The binder covered a surface of a Bradyrhizobium UBC core domain-containing protein formed by a helical stretch near the C-terminus and the neighbouring loops. This surface mixes aromatic and aliphatic side chains with histidines and charged residues. The starting design, an 87-residue minibinder, met it mainly through its first helix, with further contacts from a loop and its third strand.

Target sequence: MANANETPVPDPARGGEALERDLPLALKGRTLEEAGWCRIDALTLCVPLWSPSADFFLLRLQFHCYPEWPPSAQFVNPITKDYKLGDDDRWLPNIEAPHLRVHPNYNDQKRQLICNSTTLEFYDLRHSVEARHVWDPERHNFNHTLFTITEAMRLYYRGRQG

Starting design: MKVRVIRPFKNSKGEDVTITLILEVNDDESLSKIEVTGVDNNDPDDVKDVALTAFEILFEIKQKGLFKEDGYTITIDGKDTHVEIIN

This is the structural model for those sequences.
């Protein structure tokens, strides 16, 4: 269980193993091609997401600290598969959910934060975490991250940020 | 379809209450709407916590394949949660 006094620690070998374990569960019998997902490397997935108004976004998940910590989750430019602050804001959704916001530059740290307890950045960029809704590797996997982001976008999407 | 969920909830004042959630779920099992009673909708901490709770419950229901059952109780995070499909 994640702790407010702990900082995420990379373990790429464990992350790769956990992704191989969890990916078939997330795909639910589909291939990556059938789901439209792209495996960039052993530790990186890109997942297309569509808003209710059919606006396209690409979510990049990185598994370097996974599963002890959540996957890194970033909305990215689908051409570069990266995010450049100030240039790529049209590739960030504005999601006005009580439990999830997308910050392009959290606290001037030049880091995008999808502000929800199922993302790595929630822990990596914050000093404290609410105890009630903390990442628990015994109960959670990256499907929780995808589910939370996807459903928040479906219910609370308010357009592109740029 | 609509799913009614009734469970214990500890609000931001530390009080133990019962919340009722009405979840509207599409044919692909995605969530289209959440309605809640049993909390003060003007308390932003409770609104946030209810949303987190609803998403966790819906995920557990979907993961366990329980959308097909009529009226049941499951334990989620140590709390007995009553779930029933309503139309």
């Amino acid at each position: 269980m994640a702790n407010a006094n702990e900082t995420p620690v990379p373990d790429p070998a464990r992350g790769g193993e956990a992704l191989e374990r969890d990916l078939p569960l997330a795909l639910k019998g589909r291939t990556l091609e059938e789901a439209g997902w792209c495996r960039i490397d052993a530790l990186t997935l890109c997942v297309p997401l569509w808003s209710p108004s059919a606006d396209f976004f690409l979510l990049r998940l990185q598994f370097h600290c996974y599963p002890e910590w959540p996957p890194s989750a970033q909305f990215v430019n689908p051409i570069t598969k990266d995010y450049k602050l100030g240039d790529d804001d049209r590739w960030l959704p504005n999601i006005e959910a009580p439990h999830l916001r997308v910050h392009p530059n959290y606290n001037d740290q030049k880091r995008q934060l999808i502000c929800n307890s199922t993302t790595l950045e929630f822990y990596d960029l914050r000093h404290s975490v609410e105890a009630r809704h903390v990442w628990d590797p015994e109960r959670h996997n990256f499907n929780h991250t995808l589910f939370t982001i996807t459903e928040a976008m479906r219910l609370y999407y308010r357009g592109r940020q740029g | 379809m609509k799913v009614r969920v009734i469970r214990p909830f500890k609000n931001s004042k530390g009080e133990d209450v019962t919340i009722t959630l009405i979840l509207e779920v599409n044919d692909d099992e995605s969530l289209s709407k959440i309605e809640v009673t049993g909390v003060d909708n003007n308390d932003p901490d409770d609104v946030k916590d209810v949303a987190l709770t609803a998403f966790e419950i819906l995920f557990e229901i979907k993961q366990k394949g329980l959308f097909k059952e009529d009226g049941y109780t499951i334990t989620i995070d140590g709390k007995d949660t009553h779930v029933e499909i309503i139309n």

All structures and binding changes came from a structure prediction model's assessment of each interface, and none was measured. Each mutant was built on the current lead, initially the starting design, and compared with it. Substitutions always refer to the binder.

## Ala51Met + Lys62Arg

By the model's reckoning, the Ala51Met + Lys62Arg mutant was a stronger binder than the starting design, and it became the current lead. In the first helix, Ala51 had touched only target His99, whereas the longer methionine also reached Pro98 and Tyr156. Arg62, like the lysine, lay against target Phe147 and near the like charge of Lys28. Binder Ser30 lost its hydrogen bond to target Arg154. Wider nonpolar contact may explain the gain, but neither substitution was tested alone.

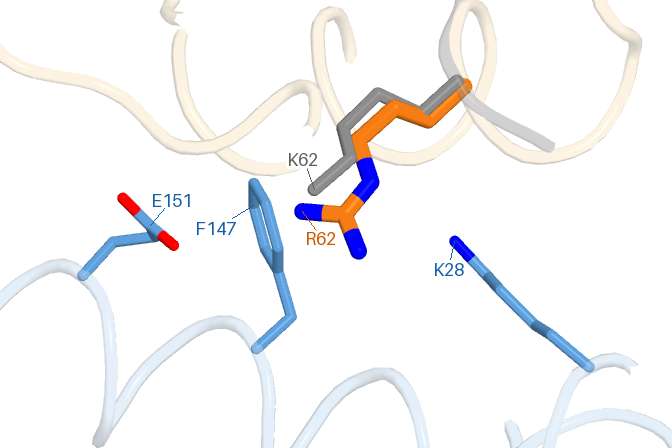
Lys62Arg beside target Lys28, Phe147 and Glu151, with the old side chain in gray, the new one in orange and target residues in blue. Dashes in these pictures mark polar contacts in a single prediction; some don't hold up in repeat predictions, and the text doesn't count them.

## Ile34Pro + Asp77Ile

Computed scoring placed Ile34Pro + Asp77Ile below the current lead, and the mutant could not be positioned reliably. Ile34, in the third strand, had grazed target Leu155 and Tyr156, while the loop residue Asp77 had formed a salt bridge with target Arg139. Proline may have distorted the strand and isoleucine cannot pair with a charge, so either could have been responsible.

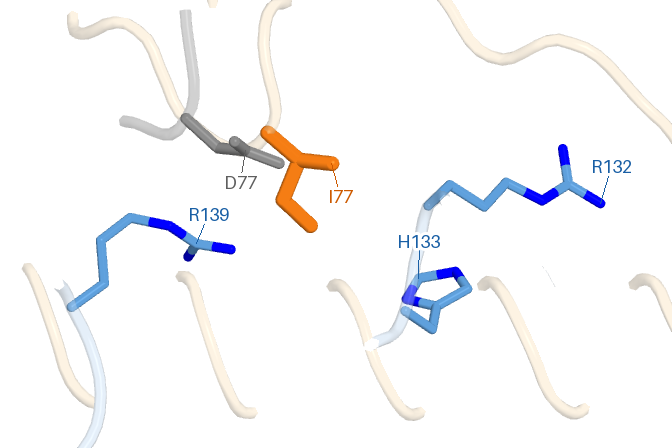
Asp77Ile with target Arg132, His133 and Arg139.

## Lys48Met + Phe59Val

Carrying Lys48Met + Phe59Val, the binder was predicted to be weaker than the current lead, and its placement was uncertain. From the first helix, Lys48 had contacted target Pro98 and His99, and Phe59 had rested against Asn143, His144 and Phe147. Valine would cover much less of that patch, although its effect was not isolated.

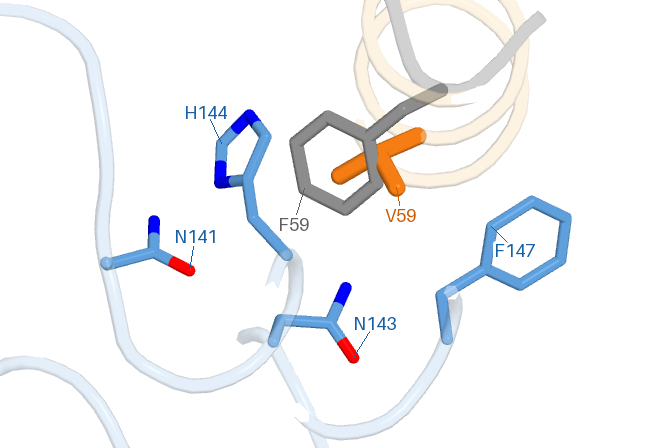
Phe59Val with target Asn141, Asn143, His144 and Phe147.

## Lys48Phe

Relative to the current lead, Lys48Phe gave about equivalent predicted binding and was not retained. The ring kept contact with target His99, exchanged Pro98 for Phe122 and His133, and removed a positive charge near Arg126. These changes apparently balanced, suggesting that the position did not require lysine.

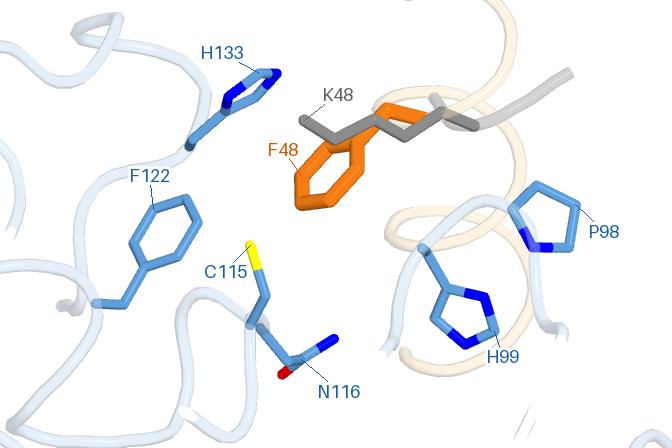
Lys48Phe with target Pro98, His99, Phe122 and His133.

## Leu31Ile

The model judged the Leu31Ile mutant a much stronger binder, and it became the current lead. Both residues at this loop position touched target Leu155 and made a backbone hydrogen bond to Glu151. Binder Ile34 now also settled against Leu155. The β-branched side chain may have steadied the loop, but so small a change in contacts did not fully explain the gain.

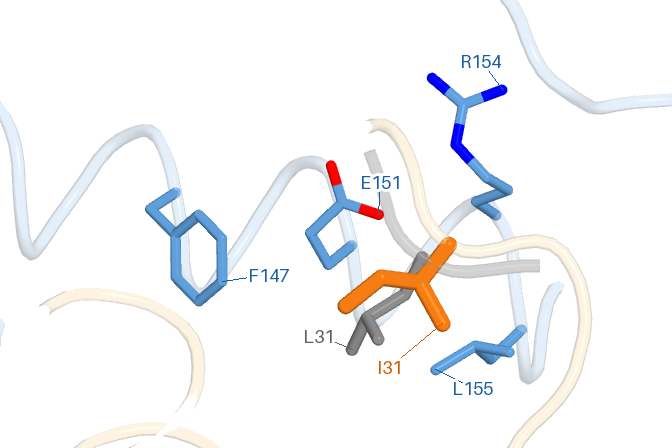
Leu31Ile with target Phe147, Glu151, Arg154 and Leu155.

## Lys33Arg + Ile34Lys

Predicted binding for Lys33Arg + Ile34Lys fell far below that of the current lead, with no dependable binding mode. In the third strand, Lys33 had only brushed target Leu155, whereas Ile34 had lain firmly against it. Placing a charge at this nonpolar contact was the likelier cause, though the substitutions were not separated.

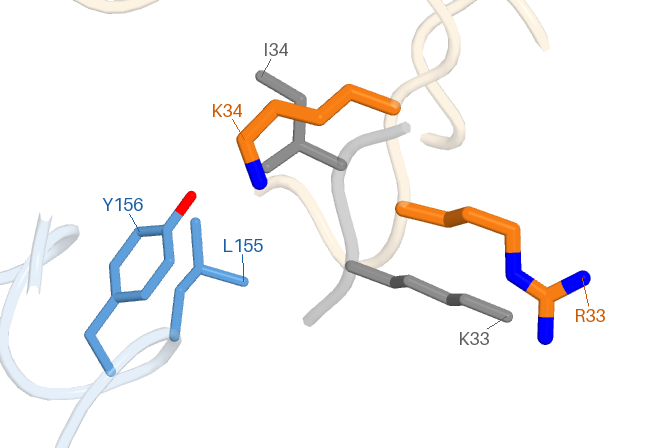
Ile34Lys and Lys33Arg with target Leu155 and Tyr156.

## Phe59Tyr

With Phe59Tyr, the binder was expected to be much weaker than the current lead. Tyrosine still met target Asn143, His144 and Phe147. Elsewhere, binder Ile31 lost contact with target Leu155, and binder Asp49 lost a hydrogen bond to target His133 and approached the like charge of Glu130. Accommodating the hydroxyl may have shifted the whole binder.

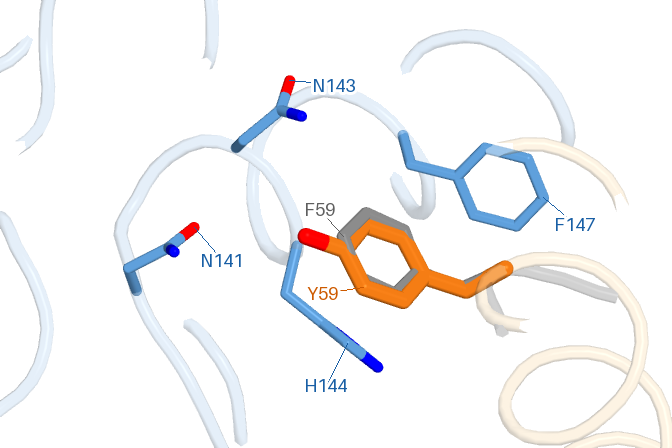
Phe59Tyr with target Asn141, Asn143, His144 and Phe147.

## Gln63Glu

Compared with the current lead, Gln63Glu left modelled binding about the same and was not kept. Gln63, in the first helix, had made marginal contact with target Asn143. Glutamate formed a salt bridge with target Lys28, and binder Arg62 no longer sat close to that lysine. The better charge pairing brought no evident benefit, perhaps because it lay at the exposed rim.

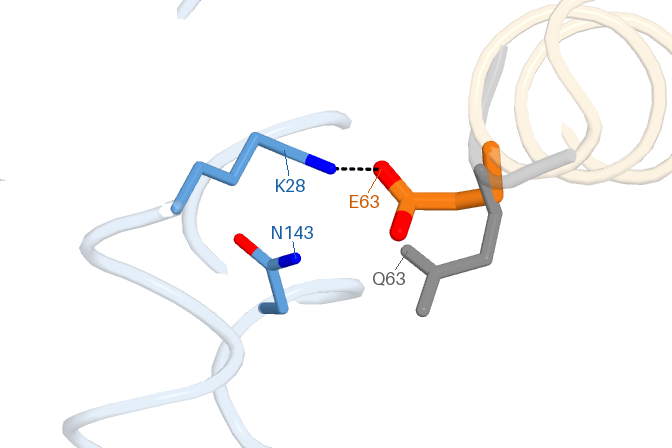
Gln63Glu with target Lys28 and Asn143.

## Met51Pro

In the model's estimate, the Met51Pro mutant was a far weaker binder than the current lead, and its position on the target was unresolved. Met51 had spanned target Pro98, His99 and Tyr156. Proline lacks both that reach and the amide hydrogen needed within a helix, so it probably disturbed the main binding helix too.

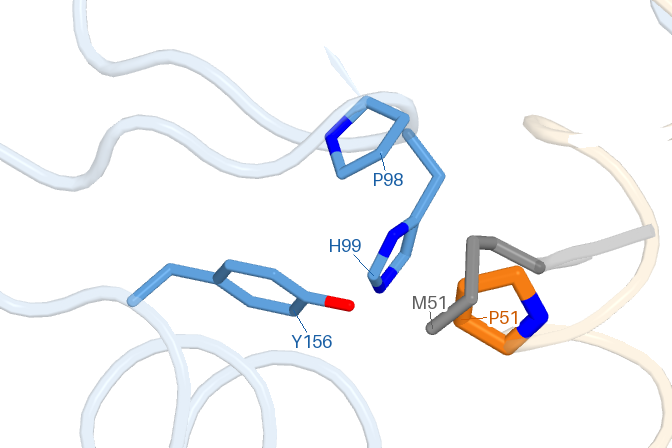
Met51Pro with target Pro98, His99 and Tyr156.

## Phe55Trp

Scoring of Phe55Trp put its predicted binding far below the current lead. From the first helix, Phe55 had nestled among target His99, Phe147, Thr148, Glu151, Ala152 and Leu155. Tryptophan added a hydrogen bond to His99 but lost Thr148 and Ala152. Binder Ile31, Lys48 and Met51 also parted from target Leu155, His99 and Tyr156, respectively. The indole appeared too large to seat fully.

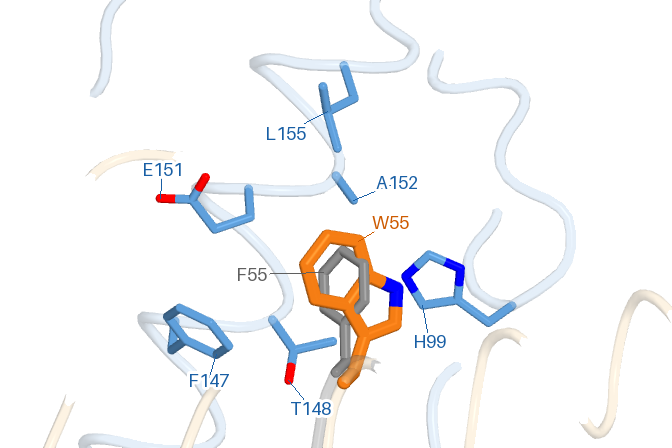
Phe55Trp with target His99, Phe147, Thr148, Glu151, Ala152 and Leu155.

## Phe59Met

Bearing Phe59Met, the binder was predicted to be much weaker than the current lead. Methionine retained the contacts with target Asn143, His144 and Phe147, and binder Glu29 gained a salt bridge to target Lys28. However, binder Phe55 withdrew from target Thr148 and Ala152, and binder Ile31 from target Leu155. Together with the tyrosine result, this suggested that the exact shape of phenylalanine helped seat the rest of the interface.

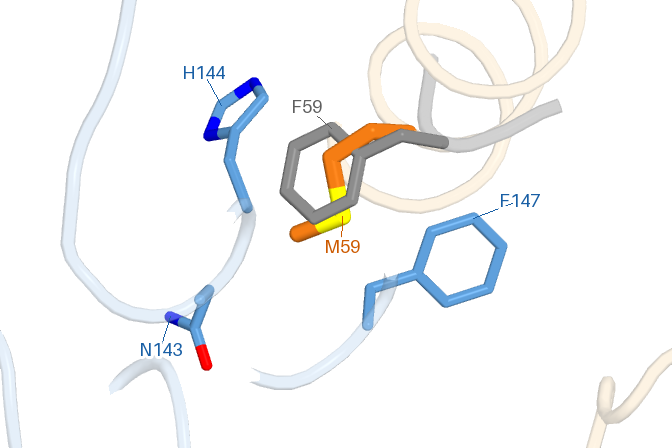
Phe59Met with target Asn143, His144 and Phe147.

## Ile31Pro

Relative to the current lead, Ile31Pro made a far poorer predicted binder, for which no trustworthy complex emerged. Ile31 had contacted target Leu155 and bonded through its backbone to Glu151. Proline restricts the backbone and cannot donate a hydrogen bond, and either property could have upset this arrangement.

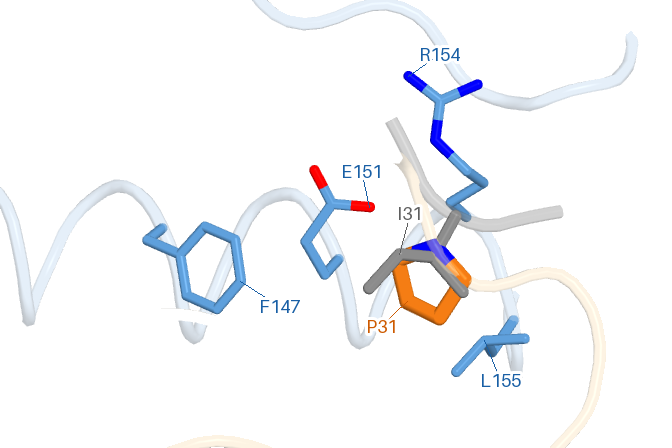
Ile31Pro with target Phe147, Glu151, Arg154 and Leu155.

## Phe55His + Arg62Ile

The model rated the Phe55His + Arg62Ile mutant a much weaker binder than the current lead and could not place it with confidence. Histidine put a smaller, polar ring in the site Phe55 had filled. Isoleucine removed a salt bridge that Arg62, lying against target Phe147, made with Glu151 in the current lead. Both changes may have contributed.

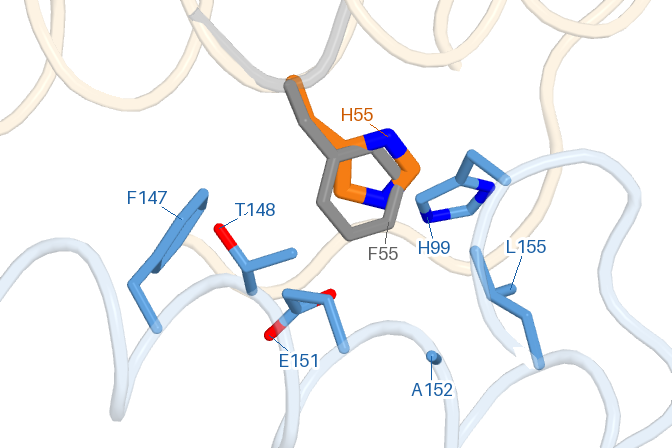
Phe55His with target His99, Phe147, Thr148, Glu151, Ala152 and Leu155.

## Ile34Val

Computed binding for Ile34Val ranked far below the current lead. Shorter by one carbon, valine scarcely reached target Leu155. Binder Lys48 and Phe55 lost contact with target His99 and Ala152, respectively, and binder Asp49 neared the like charge of target Glu130. The full length of isoleucine seemed to help hold the binder in position.

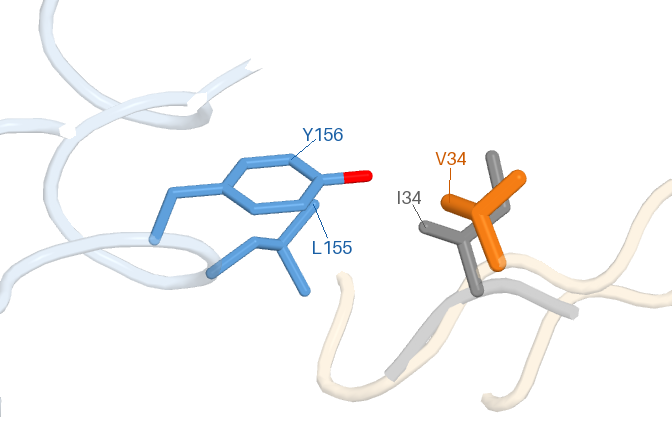
Ile34Val with target Leu155 and Tyr156.

## Ser30Arg

Carrying Ser30Arg, the binder was expected to be far weaker than the current lead, and its orientation was uncertain. Ser30, in the loop, had sat against target Arg154. A bulky positive side chain there probably introduced crowding, repulsion or both.

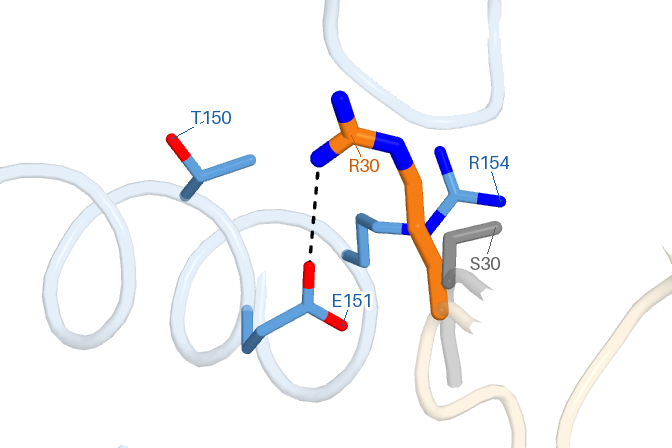
Ser30Arg with target Thr150, Glu151 and Arg154.

## Leu52Tyr

Against the current lead, Leu52Tyr made a far better predicted binder and was retained. Leu52, in the first helix, had contacted target His99 and His133. Tyrosine kept both, extended to Asn116 and Ser117, and hydrogen-bonded to the Ser117 backbone. Its ring and hydroxyl appeared well matched to a histidine-lined site with a polar far end.

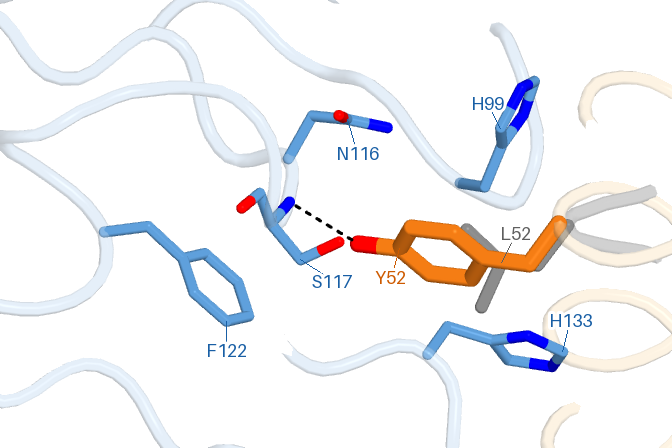
Leu52Tyr with target His99, Asn116, Ser117, Phe122 and His133.

## Final design and interface preferences

The best design carried Leu31Ile + Ala51Met + Leu52Tyr + Lys62Arg. Its interface was modelled with confidence, and its predicted binding far exceeded that of the starting design.

Final design: MKVRVIRPFKNSKGEDVTITLILEVNDDESISKIEVTGVDNNDPDDVKDVMYTAFEILFEIRQKGLFKEDGYTITIDGKDTHVEIIN

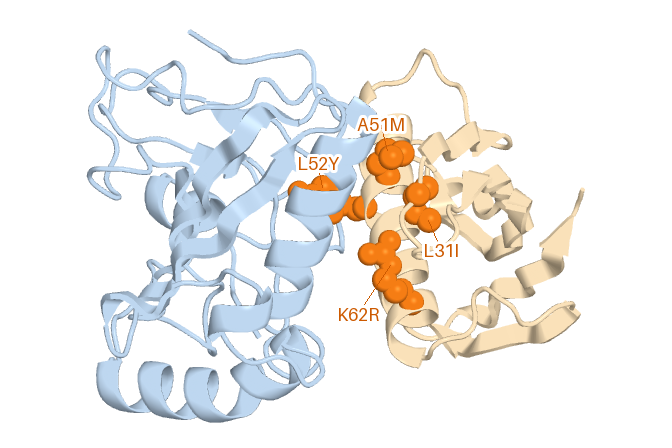
The final complex, with the target in pale blue, the binder in pale orange and side chains that differ from the start as orange spheres.

The predictions favored a binder helix with Phe55 seated between target His99 and the Phe147 to Leu155 stretch, Phe59 against target Asn143, His144 and Phe147, and Tyr52 reaching the target Ser117 backbone. Beside the helix, they favored isoleucine at binder positions 31 and 34, both against target Leu155, and the small Ser30 next to target Arg154. Met51 and Arg62 were supported only as a pair. Binder Asp49, Glu56 and Arg62 supplied salt bridges to target Arg132, Arg139 and Glu151, respectively, though none was tested alone. Binder positions 48 and 63 each tolerated a change without gain.

The predictions disfavored proline at binder positions 31 and 51, arginine at 30, a shorter side chain at 34, tryptophan at 55, and tyrosine or methionine at 59. An added hydrogen bond or salt bridge did not compensate when the nonpolar side chains lost their close fit.